# Nanobody design against a bacterial nucleotidyl transferase domain protein

Target, a bacterial polymerase nucleotidyl transferase domain-containing protein: MAKRKVKAAIEFLERCLKEGGVTPSRIILFGSQAKGKATKESDIDVVIISEDFRNKDILQRAAMTKDAEVRTLKKFMIPLDIVTLTPEENNTSLITAYTQDADVVSAK

Starting nanobody: QVQLQESGGGLVQAGGSLRLSCAASGNTSSISLSGWYRQAPGKEREFVAGIVRVFTGYADSVKGRFTISRDNAKNTVYLQMNSLKPEDTAVYYCAATLRGTHELYWGQGTQVTVSS

Computed backbone of the complex, before any changes:
Amino acid sequence: MAKRKVKAAIEFLERCLKEGGVTPSRIILFGSQAKGKATKESDIDVVIISEDFRNKDILQRAAMTKDAEVRTLKKFMIPLDIVTLTPEENNTSLITAYTQDADVVSAK
Amino acid sequence: QVQLQESGGGLVQAGGSLRLSCAASGNTSSISLSGWYRQAPGKEREFVAGIVRVFTGYADSVKGRFTISRDNAKNTVYLQMNSLKPEDTAVYYCAATLRGTHELYWGQGTQVTVSS
Repeated sequence: MAKRKVKAAIEFLERCLKEGGVTPSRIILFGSQAKGKATKESDIDVVIISEDFRNKDILQRAAMTKDAEVRTLKKFMIPLDIVTLTPEENNTSLITAYTQDADVVSAK
Repeated sequence: QVQLQESGGGLVQAGGSLRLSCAASGNTSSISLSGWYRQAPGKEREFVAGIVRVFTGYADSVKGRFTISRDNAKNTVYLQMNSLKPEDTAVYYCAATLRGTHELYWGQGTQVTVSS
């Protein structure tokens, strides 16, 4: 899958999140897309880090990102696998182990 | 089109341990997020633990005592509950969402009773 298409999808995801009231401090690409080993059927694996997820459980966070995920899928036809974390939940040792080749697409 | 089946609940004395299982069937390859919630009588359902990929999260009340894990080969999510307290008494529900559509599925619940 072309890196430009993945980057465009993540930028669109970020715009949709902001429109829906979620302001990411970071969006981290990980998994096969981050490592350059993606096939055309590979998901886009992202971690969305935001203070807006504080005091929200995983279902509430899924609801907060639902519109952005659905709109991005419809536009780019690439499935997303979304992890939602607060800055405090971002465990750097675990994140580093799984996102060593990660691209940070957005900060602010 | 995902079915979730909890098991492993029961009666245990305070300080004891239980392991809950949530077996998924149907379109399990689309499951993105799995979690455990609980509901005590007269209370709202509350989050216990969640897992997506390798990332886990816990309610403050269970941190250090409960561990969520997943066995993808068996399509099963586990909740290891240690150092159980009477306030952990509740019906525990497994939940899962599908990626893309965010369709939400719940299991039927399993009772956990912790006696003092």

The site spans a target strand bearing Asp81 and Val83, a helix running from Ile58 through Leu73, and nearby residues including Phe30, Asp43, Asp45, Asp57 and Tyr98. The nanobody's CDR2 covers the strand, its CDR3 follows the helix, and its framework meets target Asp57, Ile58 and Leu59. Numbering is sequential along each chain, with no antibody scheme.

All structures and binding outcomes here are computed predictions, not measurements. Every swap is in the binder and is compared with the current lead, initially the starting nanobody.

## Trial 1: V54I

When V54I is introduced, predicted binding holds steady. Isoleucine at this CDR2 position rests against target Tyr98 as valine does, and its extra carbon finds no new partner. Binder Arg53 stops packing against target Asp81. The lead is unchanged.

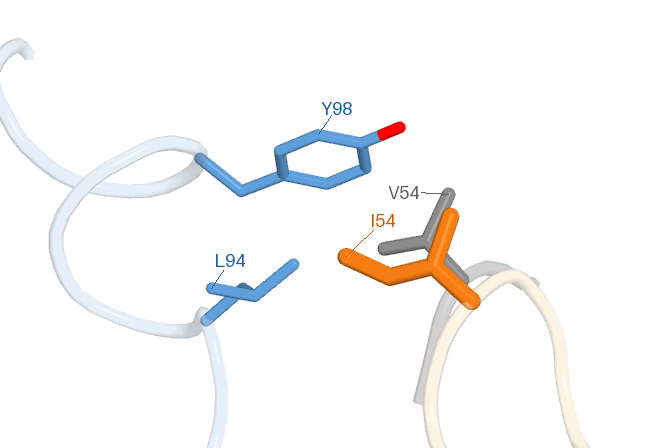
V54I near target Leu94 and Tyr98, with the old side chain gray, the new one orange and target residues blue. Dashes in these pictures mark polar contacts in a single prediction; only those that persist from model to model count as bonds in the text.

## Trial 2: L33M/R53K/G100Y

With L33M/R53K/G100Y, the binder is expected to bind less strongly. The variant cannot be placed reliably, so its contacts are unknown. In the lead, CDR1 Leu33 touches target Ile58, CDR2 Arg53 forms salt bridges with target Asp45 and Asp81, and the CDR3 Gly100 backbone hydrogen-bonds to target Glu69. Disturbing any of these could be responsible, and the swaps are dropped.

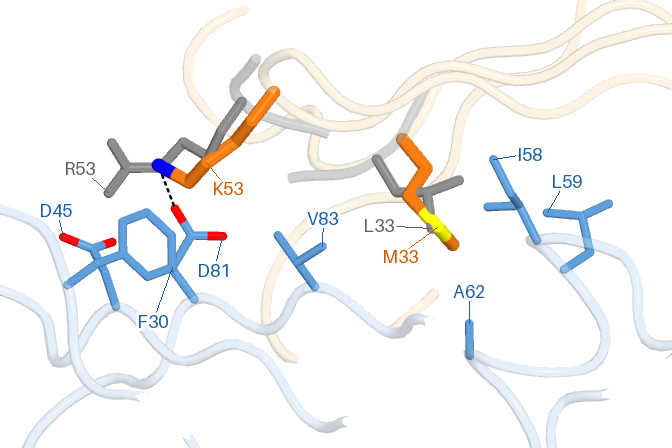
R53K and L33M among target Phe30, Asp45, Ile58, Leu59 and Asp81.

## Trial 3: V54Y/G100K/T101D

The V54Y/G100K/T101D variant is predicted to be far less able to bind. No dependable pose emerges. The swaps enlarge the binder residue beside target Tyr98, replace the flexible glycine at target Glu69, and add an acid where CDR3 Thr101 grazes target Lys66. Their effects cannot be separated, and none is kept.

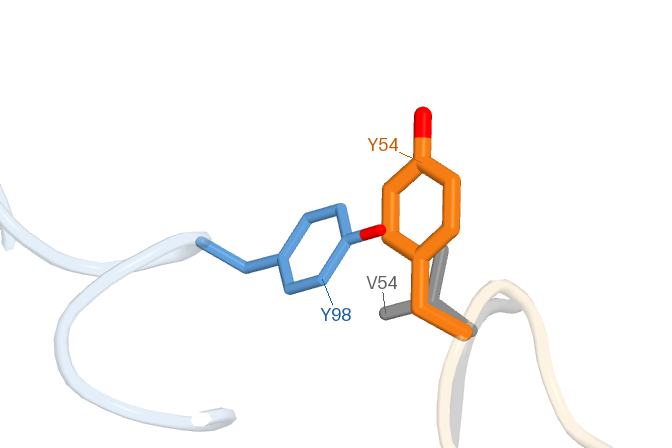
V54Y near target Tyr98, with the variant laid onto the earlier design's pose.

## Trial 4: R53H

R53H gives predicted affinity on a par with the lead. Histidine gives up the salt bridges to target Asp45 and Asp81, but hydrogen-bonds to Asp81, stays against Phe30 and adds Val83. Hydrogen bonding and ring packing apparently make up for the lost charge. Arginine stays.

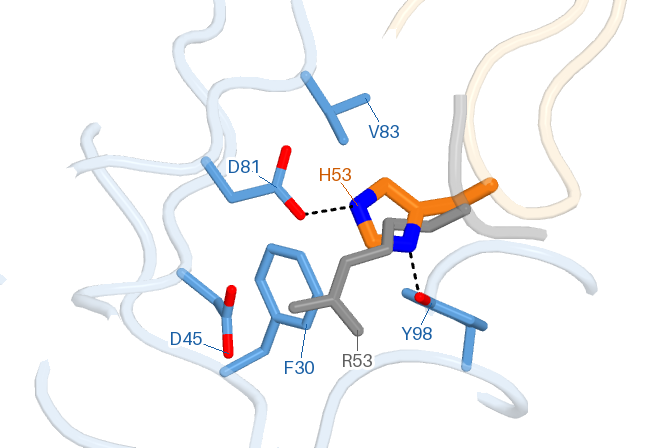
R53H with target Phe30, Asp45, Asp81 and Val83.

## Trial 5: G57Q

When G57Q is introduced, predicted binding improves. Glycine at this CDR2 position makes no lasting contact, whereas glutamine lies against target Asp57 and hydrogen-bonds to the backbone of target Lys56 and Ile58. Its amide probably anchors the binder where the target's loop enters the helix, outweighing lost packing between binder Arg53 and target Asp81. This becomes the current lead.

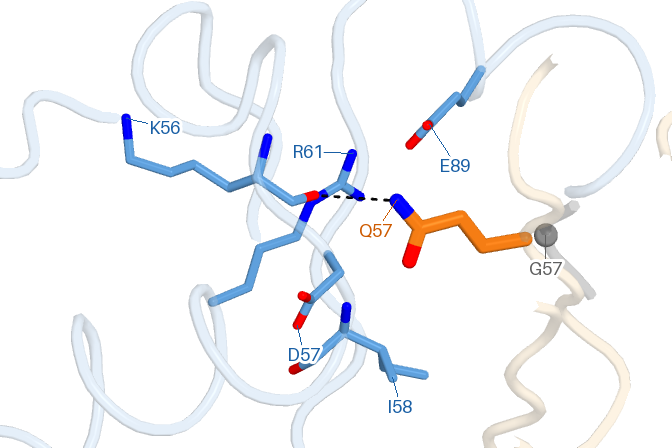
G57Q beside target Lys56, Asp57 and Ile58.

## Trial 6: G50F/I51Y/R99V

If the lead receives G50F/I51Y/R99V, it is expected to bind far less strongly. The modelled pose is too uncertain to read. CDR2 Gly50 and Ile51, which only brush target Ile58, become aromatic, while CDR3 Arg99 loses the charge that pairs with target Asp43 and Asp81. Crowding and lost charge are both plausible causes. The lead stands.

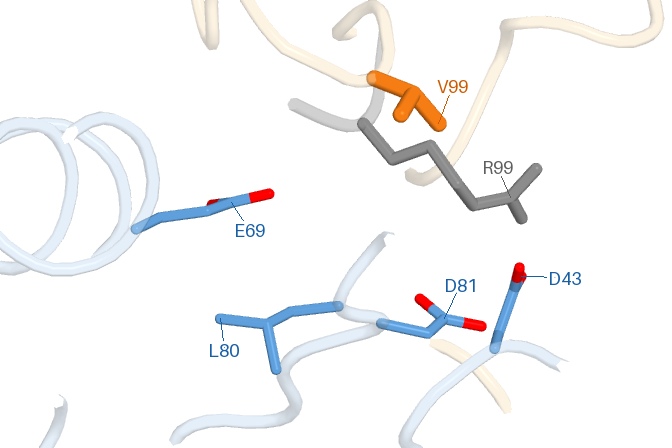
R99V near target Asp43, Glu69 and Asp81, overlaid on the earlier design's pose.

## Trial 7: T97S

T97S is predicted to leave the binder about as able to bind. Threonine and serine at this CDR3 position both skim target Leu59, so the methyl group seems to contribute little. Binder Arg53 regains its packing against target Asp81. The swap is not adopted.

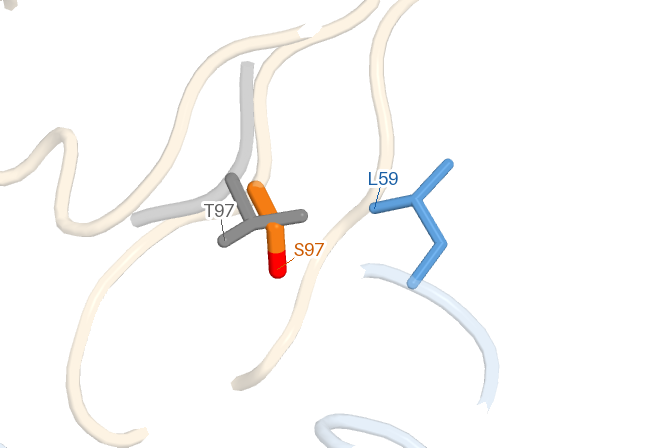
T97S next to target Leu59.

## Trial 8: G50S/V52I/H102F

G50S/V52I/H102F brings a loss in predicted affinity. Binder Ser50 now presses against target Ile58, while binder Ile52 keeps target Val83 but loses Ile58. In CDR3, Phe102 covers target Ala62, Lys66 and Glu69 as histidine does, but cannot make its hydrogen bonds to Glu69 and the Ala62 backbone.

Binder Gln57 also leaves target Lys56, Asp57 and Ile58 for the backbone of target Thr84. Either polar disruption could explain the decline, and no single swap can be blamed. All are dropped.

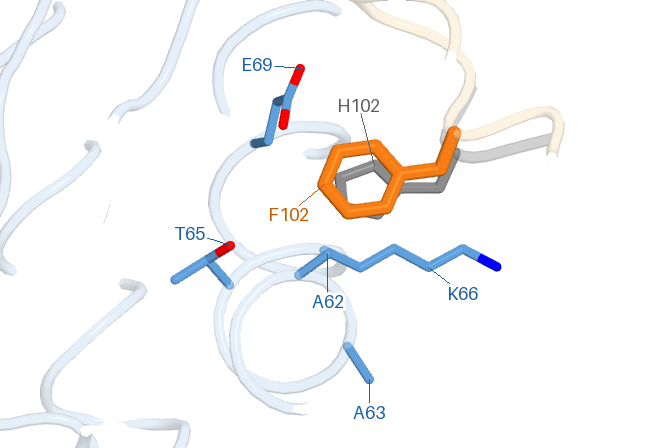
H102F with target Ala62, Lys66 and Glu69.

## Trial 9: G100R

When G100R is introduced, predicted binding is essentially unchanged. Arginine forms a salt bridge with target Asp43 and touches Pro79, but glycine's backbone hydrogen bond to target Glu69 disappears. Binder Arg53 gains packing with target Asp81 as binder Val52 loses target Val83. The exchanges seem to cancel, and glycine stays.

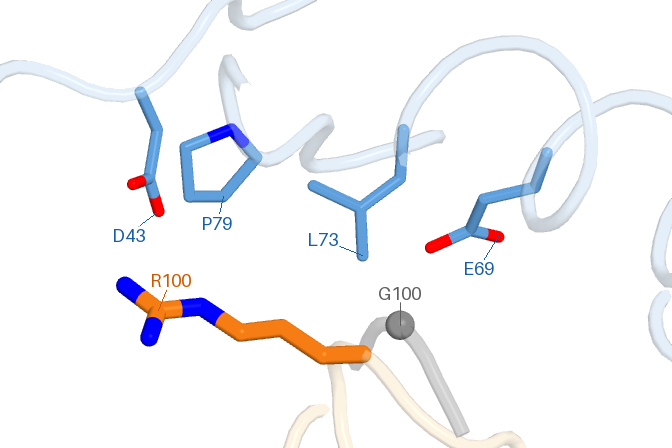
G100R among target Asp43, Glu69, Leu73 and Pro79.

## Trial 10: V54F

With V54F, the binder is expected to bind more strongly. Val54 has no consistent partner in the current lead, whereas phenylalanine reaches a hydrophobic patch of target Phe30, Val47, Val83, Ile95 and Tyr98. Binder Phe55 trades target Tyr98 for Ile58 and Glu89, and binder Arg53 again packs against target Asp81.

The ring probably buries surface that valine and isoleucine cannot reach. Tyrosine, tried only alongside other swaps, says little about its own fit. V54F joins the lead.

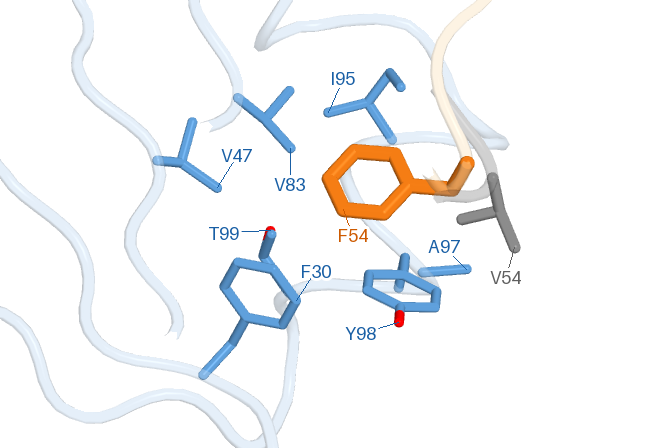
V54F with target Phe30, Val47, Val83, Ile95 and Tyr98.

## Trial 11: E103D

E103D is predicted to leave the binder just about as able to bind. Neither acid at this CDR3 position engages the target consistently, so shortening the side chain while keeping its charge probably matters little. Glutamate remains.

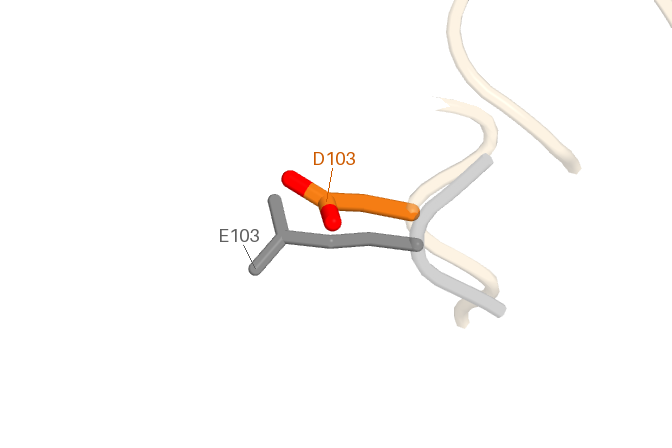
E103D, with no target residue close enough to be drawn.

## Trial 12: T97S

T97S, now on the Phe54 lead, gives roughly equal predicted affinity. Serine again only grazes target Leu59. Packing against target Ile58 passes from binder Val52 to Gln57, and binder His102 loses its hydrogen bond to the target Ala62 backbone. The lead is unchanged.

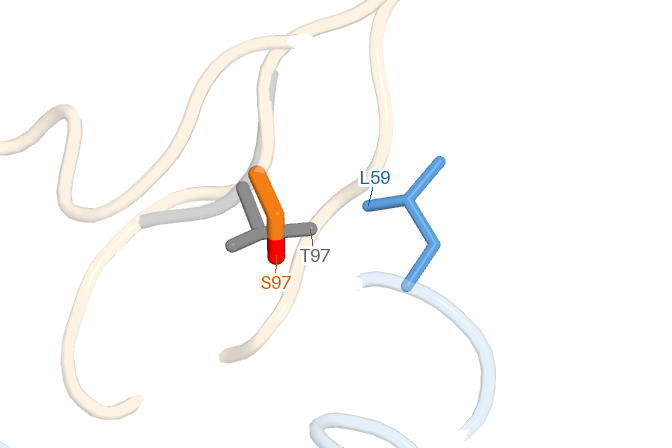
T97S beside target Leu59.

## Trial 13: S32G/L33V/T97S

When S32G/L33V/T97S is introduced, predicted binding improves. In CDR1, Gly32 gives up serine's faint contact with target Asp81, and the shorter Val33 still meets target Ile58 and Leu59. Binder Ser97 lightly touches target Leu59, Ala62 and Lys66.

CDR3 contacts shift as well. The backbones of binder Leu98 and Thr101 hydrogen-bond to target Lys66, and binder Arg99 gains packing with target Asp81. Binder His102 loses target Ala62 and its hydrogen bond to Glu69.

Smaller side chains may let CDR3 settle differently along the helix. Since T97S alone is neutral, the gain probably needs at least one CDR1 swap, though neither is isolated. All three are carried forward.

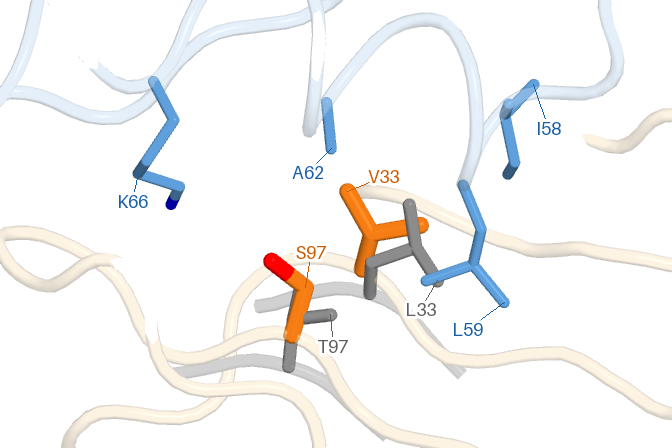
L33V and T97S with target Ile58, Leu59, Ala62 and Lys66.

## Trial 14: R99K

If the lead receives R99K, it is expected to bind about as strongly. Lysine preserves the salt bridge to target Asp43 and the packing against Asp81, suggesting that either long, positive side chain serves. Arginine is retained.

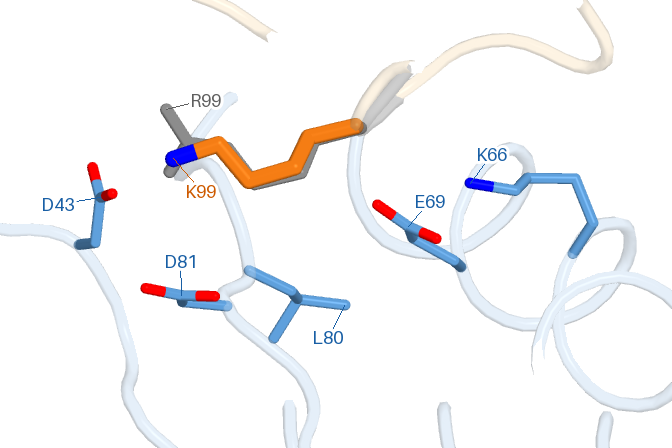
R99K near target Asp43 and Asp81.

## Trial 15: G50F

The G50F variant is predicted to be far less able to bind, and no trustworthy pose is found. Binder Gly50 sits just within reach of target Ile58, probably leaving no room for a ring. This swap alone could account for the result of trial 6, though it does not clear the other swaps there. Glycine stays.

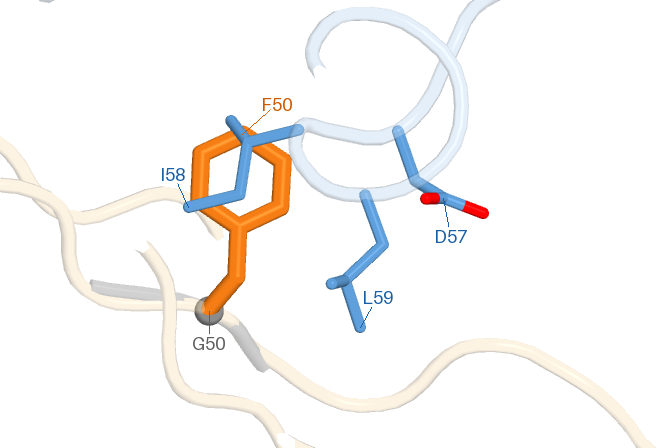
G50F near target Asp57, Ile58 and Leu59, superimposed on the earlier design's pose.

## Trial 16: V33M

V33M lowers predicted affinity. Methionine keeps target Ile58 and Leu59 and adds Ala62, but the backbone hydrogen bonds from binder Leu98 and Thr101 to target Lys66 vanish. Binder His102 returns to target Ala62 and Glu69 and leaves Val70.

This largely reverses the CDR3 shift of trial 13, suggesting that a longer side chain at position 33 obstructs it. Methionine also appears in the weaker variant of trial 2, although not alone. Valine stays.

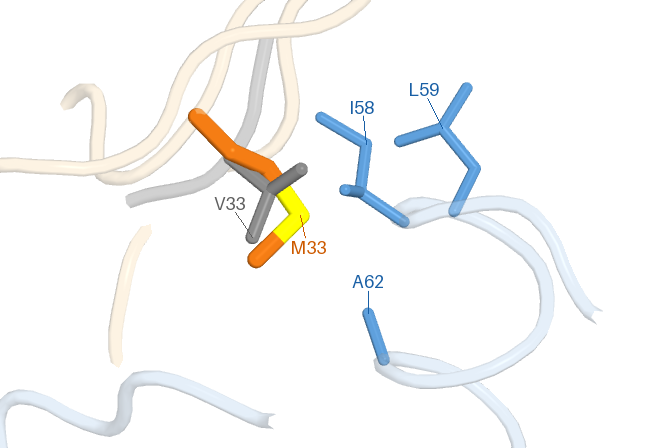
V33M with target Ile58, Leu59 and Ala62.

## The final design

The best design is the lead from trial 13, carrying S32G/L33V/V54F/G57Q/T97S. It is predicted to bind far better than the start, with a confidently modelled interface.

Final sequence: QVQLQESGGGLVQAGGSLRLSCAASGNTSSIGVSGWYRQAPGKEREFVAGIVRFFTQYADSVKGRFTISRDNAKNTVYLQMNSLKPEDTAVYYCAASLRGTHELYWGQGTQVTVSS

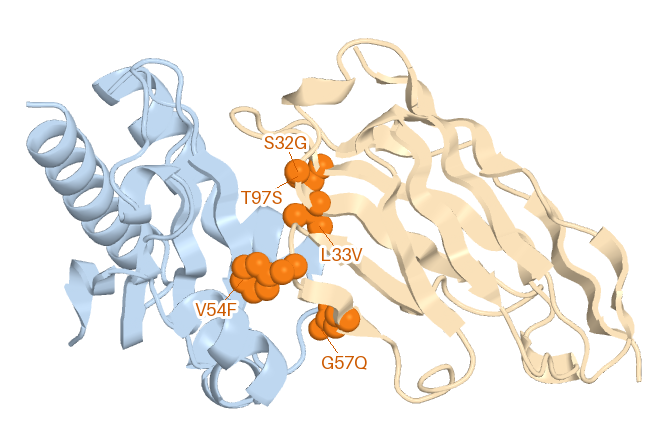
The whole final complex, with the target pale blue, the binder pale orange and side chains that differ from the start shown as orange spheres.

## What this target wants

The predictions favor phenylalanine at binder position 54, against target Phe30, Val83, Ile95 and Tyr98, and glutamine at 57, bonding to the target backbone at Lys56 and Ile58. Each helps as a single swap. Binder Val52 and Phe55 extend the hydrophobic contact, while framework Tyr37 and Phe47 meet target Asp57; only Val52 among these is varied, and never alone.

The target's Asp43, Asp45 and Asp81 suit basic or hydrogen-bonding partners: arginine or histidine at binder position 53, and arginine or lysine at 99. Along the helix, the models favor compact valine at 33, accompanied by Gly32 and Ser97, with the CDR3 backbone bonding to target Lys66 and Glu69.

They argue against phenylalanine at binder position 50, where bulk probably does not fit, and against methionine at 33. Added contact alone, as with Arg100 or Met33, need not raise predicted affinity when backbone hydrogen bonds are lost in exchange.